# Fitting a charged minibinder to a DUF2478 domain

How does a protein crowded with arginine and lysine settle onto a surface that mixes greasy side chains, exposed backbone and scattered charges? Each polar group it buries gives up water and needs something in return. That is the problem posed by this site on a DUF2478 domain-containing protein from Paracoccaceae. Every structure and binding outcome here is predicted, and none is measured.

The target sequence: MKLAYISQRGHGATGTCLTEAAEILTQAGVALQGTVTVPDPCIDPTCDMLIRVLPDGPVMRINQNLGSQSKGCRLDTGALEGVVMEVSRHGIGGRVMIVNKFGKLEAMGRGFVPLIAEALGAGTPVIVGVNAVNLPDLLSFAGDLGQELPPDPQMIANWALGQI

The starting binder, 89 residues long: MSRRERKRLKRRLKRVIRRLREEGVSPKVLNKLENAFDNGRSIALETIILQLIRKMRNSRLRRELRRFLRDYLRFFRAERRRRRRRRRD

A model of the two together, with the target as the first chain:
């Protein structure tokens, strides 16, 4: 149907690309729902652990509270489910859904997967970020629904504009 | 064990497909639904069922579709947990 995915090597690259695409779409007057990443001044900004709920929702942290030797990129699955709940509260009725990352929780069939399916079922275009590790699961779950887009914010925005 | 549950879900899906056909749903949509189940296309399957529910006037069939989807997703997620544990081990 209207599912697109972006897979760009490098931590944070896909997230940054989608955040820029969301800015283009917002300036074009498109009502958005879903999530984008924002820069994290406290840990590696390439880890995609600070999430803004679109269009004007809160910024939420989804990594575990870690000690000095811990990696800041470890997912707090409870926090991620909290973001999913917040998207449900804030973003219903957008013309385009952006999901910053199809990750480990989504590969389990959880996380953002129900929101993606609900949006697709309603005819809403969905753009999903995914890394190489989780891409095979996204493709397996989506079957023929998904198409790859170049990791170019303007091209992503143009695709979304053509779907609405 | 998961093979047995999959077979039970498939039989339920076949009954649901029969009722959907009686409601006038096209063979193309019904084939896509069955194909999505058979191939583990969980996002595709959920999307198709939600599209049908949005258009469905028959409230009993809507409830059956919702129950089937809930049970399918529970089964699917359990299968994913087993696969992820094996990969790590």
């Amino acid at each position: 149907m209207k599912l697109a995915y972006i897979s760009q090597r490098g931590h944070g690259a896909t997230g940054t690309c989608l955040t820029e695409a969301a800015e283009i779409l917002t300036q074009a007057g498109v009502a958005l729902q879903g999530t984008v990443t924002v820069p994290d001044p406290c840990i590696d900004p390439t880890c995609d652990m600070l999430i803004r709920v679109l269009p004007d929702g809160p910024v939420m942290r989804i990594n575990q509270n870690l000690g000095s030797q811990s990696k800041g990129c470890r997912l707090d699955t409870g926090a991620l489910e909290g973001v999913v709940m917040e998207v449900s509260r804030h973003g219903i009725g957008g013309r385009v859904m952006i999901v910053n990352k199809f990750g480990k929780l989504e590969a389990m069939g959880r996380g953002f997967v129900p929101l993606i399916a609900e949006a697709l079922g309603a005819g809403t275009p969905v753009i999903v970020g995914v890394n190489a590790v989780n891409l095979p699961d996204l493709l397996s779950f989506a079957g023929d629904l998904g198409q790859e887009l170049p990791p170019d914010p303007q091209m992503i925005a143009n695709w979304a504009l053509g779907q609405i | 064990m998961s093979r047995r549950e999959r077979k039970r879900l498939k039989r339920r899906l076949k009954r649901v497909i029969r009722r959907l056909r009686e409601e006038g749903v096209s063979p193309k949509v019904l084939n896509k639904l069955e194909n999505a189940f058979d191939n583990g296309r969980s996002i595709a399957l959920e999307t198709i069922i939600l599209q049908l529910i949005r258009k469905m006037r028959n409230s009993r069939l809507r409830r059956e579709l919702r129950r089937f989807l809930r049970d399918y997703l529970r089964f699917f997620r359990a299968e994913r947990r087993r696969r992820r544990r094996r990969r790590r081990d």

The binder's helix 3 lies along the target helix running through Val113, Ala117 and Gly121, and its first residues hydrogen bond to the backbone of target Phe141. Binder helix 4 covers target Met108, Gly109 and Arg110. Residues numbered above 100 always belong to the target. Each mutant is made from, and compared with, the best design so far: the incumbent.

## The two contact helices

With L50F, predicted binding is improved. Leu50, on binder helix 3, rests against target Glu118, whereas Phe50 covers Ala117 as well. Alanine leaves room for a broad ring, so extra nonpolar burial is a plausible reason. Binder Phe76 also picks up target Gly109. The change is carried forward.

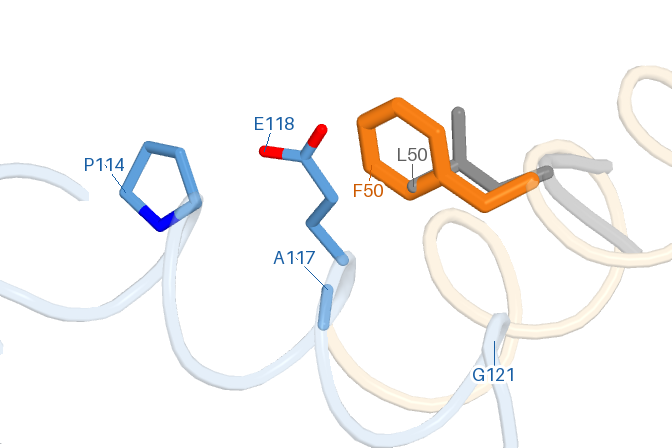
L50F near target Ala117 and Glu118, with the old side chain in gray, the new one in orange and target residues in blue. The close-ups each come from a single predicted structure, whose polar contacts are dashed; the text follows the consensus of the predictions, so the two can differ.

R41Q and R80M together are predicted to stabilize the complex. In the loop before helix 3, Gln41 keeps the arginine's contact with target Gly143. On helix 4, Met80 still lies against Met108 and Phe141, but gives up a hydrogen bond to the Ala107 backbone and a salt bridge to Asp137, which now pairs with binder Arg87. An uncharged chain may suit those greasy neighbors better, though neither change can be credited alone. Both join the incumbent.

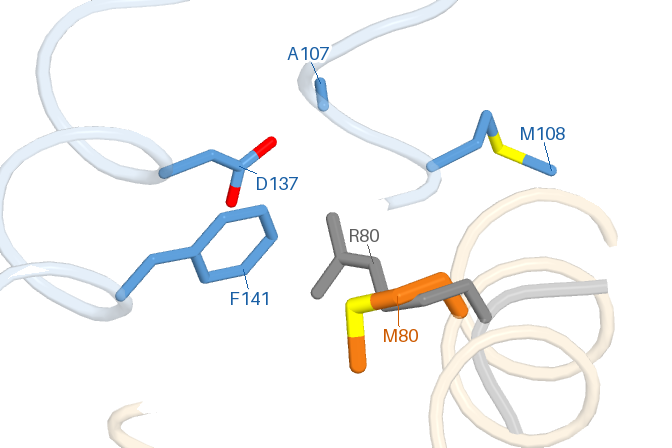
R80M among target Ala107, Met108, Asp137 and Phe141.

## The rim and the alanine patch

K32R leaves predicted binding unchanged. Lys32, on binder helix 2, has no steady partner, and arginine only grazes target Leu145. The salt bridge from binder Arg87 to Asp137 disappears at no apparent cost, suggesting it contributes little. The incumbent stays.

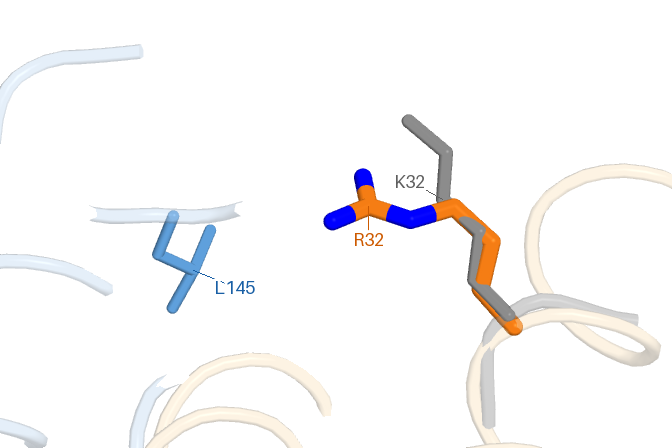
K32R beside target Leu145.

Combining E46R with R87H is predicted to be severely damaging. On helix 3, Arg46 adds target Pro114 to the Ala117 contact that glutamate makes, while His87 on helix 4 loses Asp137. Binder Arg77 also lets go of Gly109, and Arg81 of Met108. A positive charge may fit poorly on this nonpolar patch and disturb the neighboring helix, but the two changes cannot be separated. Neither is kept.

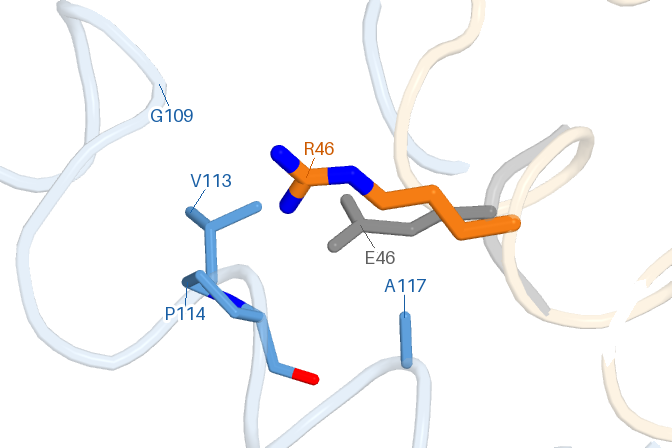
E46R with target Gly109, Val113, Pro114 and Ala117.

Q41M is predicted to be tolerated, without gain. Methionine meets target Gly143 just as glutamine does, so this loop position seems indifferent to polarity. The Arg87 salt bridge again drops out with little consequence. The binder keeps Gln41.

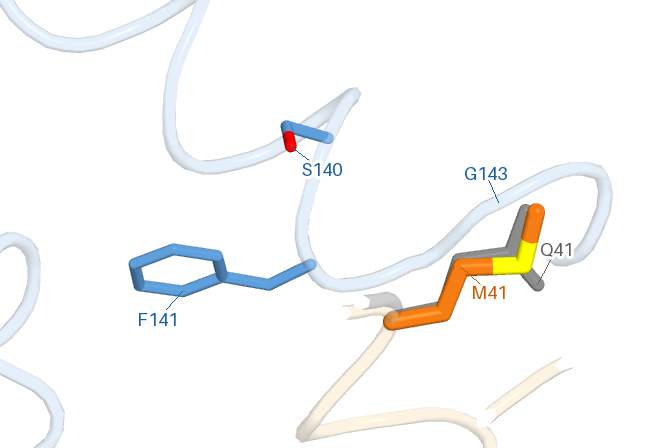
Q41M near target Ser140, Phe141 and Gly143.

Predicted binding is also unchanged by E46D. The shorter aspartate only brushes target Ala117, which suggests that glutamate's fuller contact there is worth little. Glu46 remains in the incumbent.

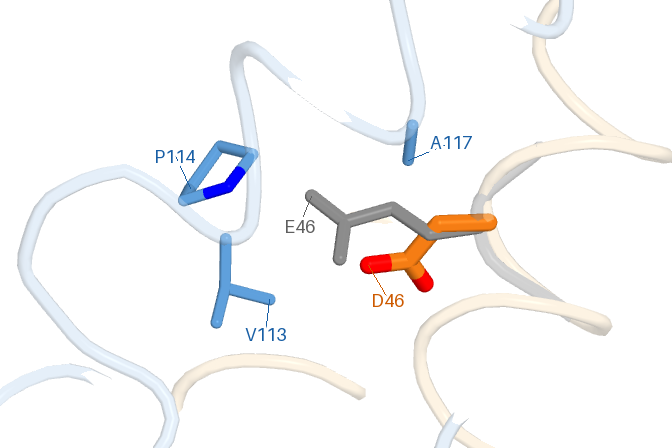
E46D facing target Val113, Pro114 and Ala117.

## Along helix 3

When G40K is paired with S42Y, predicted binding is reduced. Binder position 40, in the loop, skims target Ser140 and Phe141 as either glycine or lysine. Tyr42, at the start of helix 3, preserves serine's backbone hydrogen bond to Phe141. The contacts do not explain the loss, although a bulky ring or a stiffer loop could strain this turn. The pair is dropped.

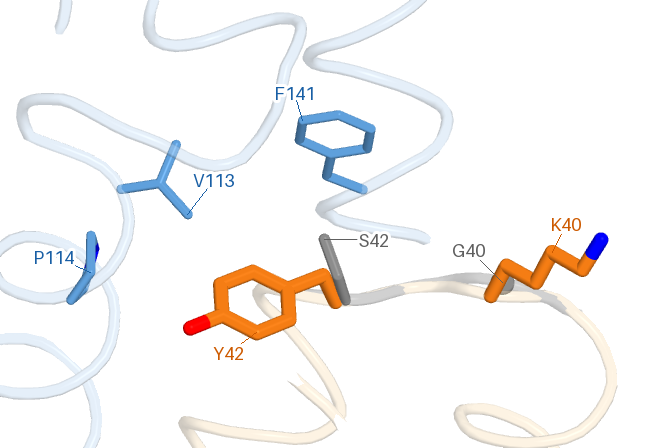
S42Y and G40K, with target Val113, Pro114 and Phe141.

S42F with I43V is predicted to destabilize the complex sharply. Both binder positions keep their backbone bonds to target Phe141, and Val43 still touches that residue. Phe42 even adds side-chain contacts with Gly109, Val113 and Phe141, so more contact need not mean a better fit. The ring may crowd the junction, or the shorter valine may leave a gap. The incumbent stands.

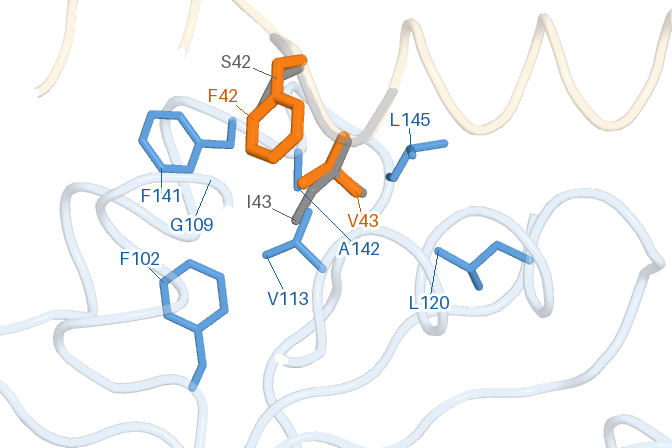
I43V and S42F, with target residues including Gly109, Val113 and Phe141.

The helix 3 changes I48V and F50M reduce predicted binding. Val48 loses isoleucine's faint contact with target Met1, and binder Gln51 loses Met1 too. Met50 leaves Ala117 and Glu118 and only glances off Gly121. Removing the ring is a likely cause, given the gain from L50F, but the valine may share responsibility. Both are discarded.

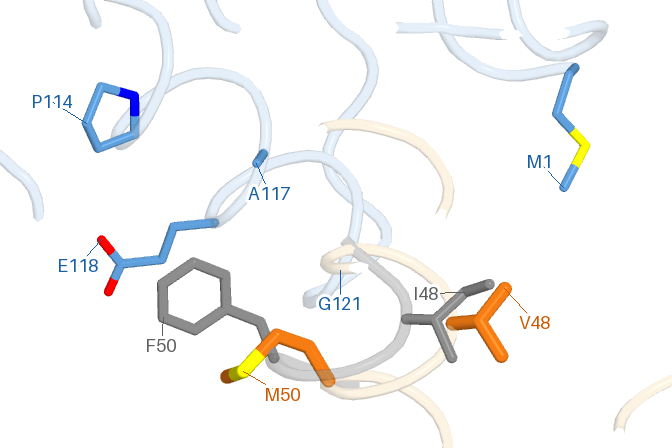
F50M and I48V, with target Met1, Ala117, Glu118 and Gly121.

S42N is predicted to be neutral. Asparagine retains the backbone bond to target Phe141 and adds some packing against it, while binder Arg87 loses its salt bridge. A modest polar side chain apparently fits where both mutants bearing a ring fare poorly. Ser42 stays.

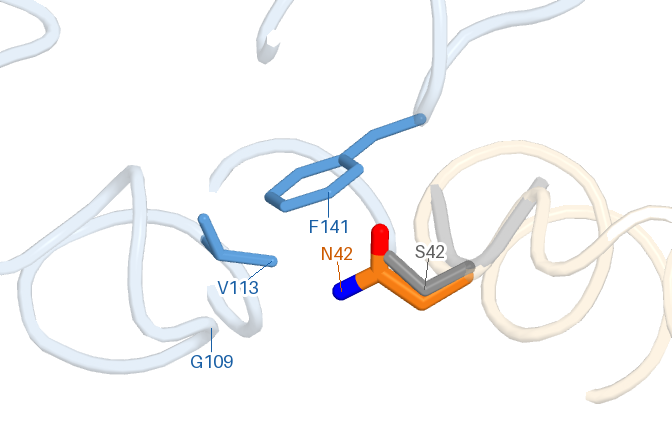
S42N near target Gly109, Val113 and Phe141.

E46M is predicted to be advantageous. Methionine keeps glutamate's contact with target Ala117 and extends to Val113, while binder Leu73 gains Pro114. These target residues are all nonpolar, so a flexible, uncharged chain can probably cover them without the cost of stripping water from a charge. That reading also fits the lack of gain from aspartate and the poor showing of the mutant containing Arg46. Met46 enters the incumbent.

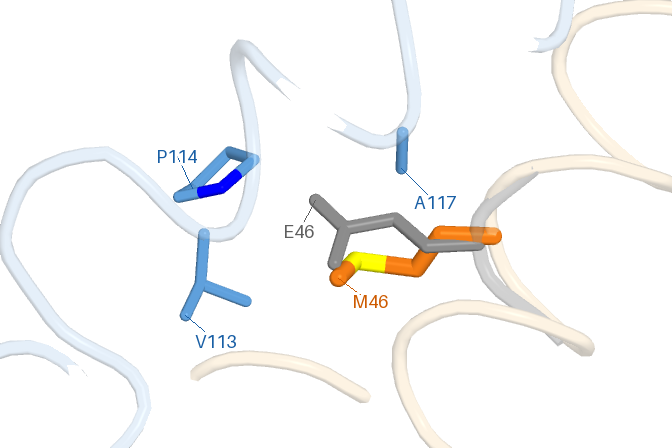
E46M against target Val113, Pro114 and Ala117.

## The backbone contacts and their neighbors

G40L makes no difference to predicted binding. Like glycine, leucine in this binder loop makes only passing contact with target Ser140 and Phe141. Glycine therefore seems dispensable, which shifts suspicion in the G40K and S42Y pair toward the tyrosine, although lysine's charge could still matter. The change is not adopted.

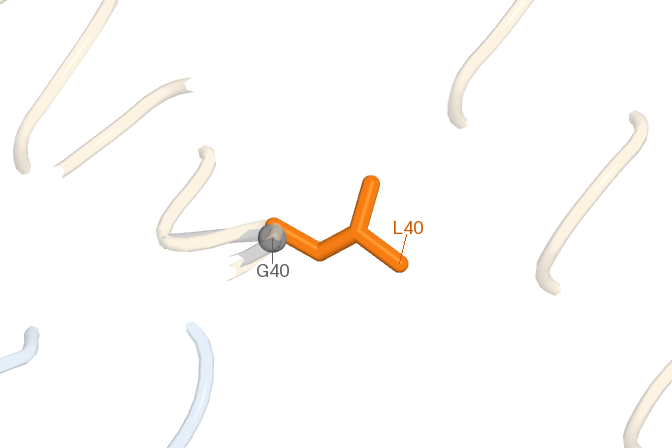
G40L, with no target residue close enough to be drawn.

Making R54M and R77L together is predicted to be damaging. Met54, on helix 3, keeps target Ala122 and adds Gly121. Leu77, on helix 4, still lies against Gly109 and Arg110 but cannot replace arginine's hydrogen bond to the Gly109 backbone. Binder Arg81 also loses Met108. The missing bond is a reasonable suspect, though it is not tested alone. Both arginines are retained.

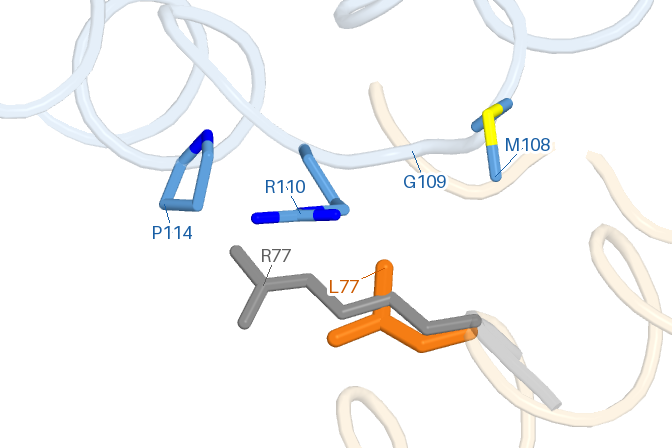
R77L beside target Met108, Gly109, Arg110 and Pro114.

With I43L, predicted binding is essentially unchanged. Leucine preserves the packing and backbone bond with target Phe141, and also reaches Ile116, Ala117 and Ala142. This hydrophobic hollow seems to accept either isomer, and the contacts do not reveal why the wider reach earns nothing. The binder keeps Ile43.

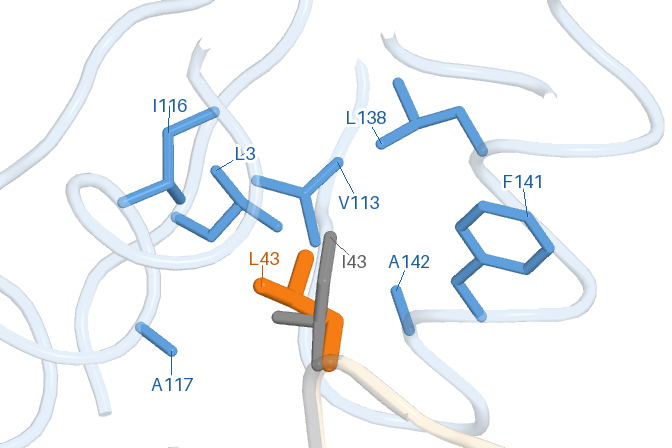
I43L among target residues including Ile116, Ala117, Phe141 and Ala142.

R81P is predicted to destabilize the complex. Arg81 leans on target Met108, while proline has no steady partner. Binder Phe76 gains Met108, but Met80 loses Phe141, and Arg77 loses its hold on Gly109 and sits near the like charge of Arg110. Proline lacks the amide hydrogen that a helix needs, so a distorted helix 4 could explain this spreading disruption. The change is rejected.

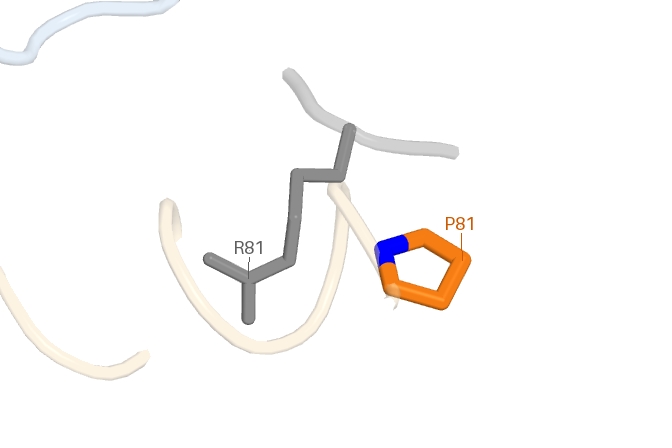
R81P, with the old binder laid onto the new pose and no target residue close enough to be drawn.

## What this target wants

The best design carries R41Q, E46M, L50F and R80M. Its predicted binding is greatly improved over the start, and its interface is modeled with confidence.

Its sequence: MSRRERKRLKRRLKRVIRRLREEGVSPKVLNKLENAFDNGQSIALMTIIFQLIRKMRNSRLRRELRRFLRDYLRFFRAEMRRRRRRRRD

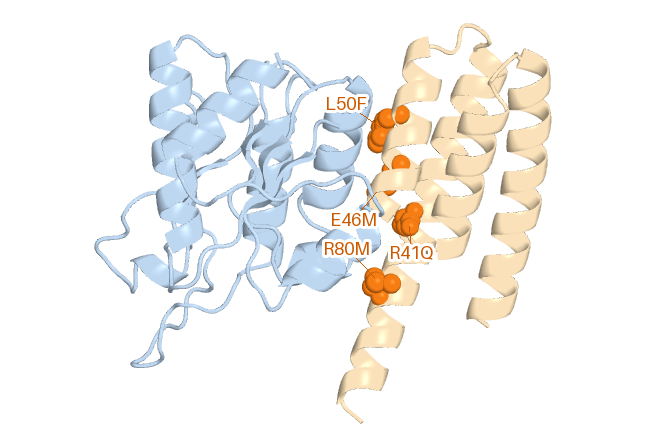
The whole final complex, with the target in pale blue, the binder in pale orange and side chains that differ from the start as orange spheres.

The predictions favor a binder whose residues 42 to 44 hydrogen bond to the backbone of target Phe141, with serine or asparagine at 42 and isoleucine or leucine at 43. Along helix 3, they favor methionine at 46 over Val113 and Ala117, and an aromatic ring at 50 over Ala117 and Glu118. These are the two gains traceable to single changes.

On helix 4, the favored arrangement sets Phe76 and Met80 against target Phe141, though Met80 is only tested together with Gln41. It keeps Arg77 bonded to the Gly109 backbone and Arg81 lying against Met108. The swaps tried singly at binder positions 32, 40 and 41 matter little, and the salt bridge to Asp137 appears optional.

The predictions argue against proline at 81. More tentatively, because the evidence comes from paired changes, they disfavor a ring at 42, arginine at 46, methionine at 50 and the loss of the hydrogen bond donor at 77.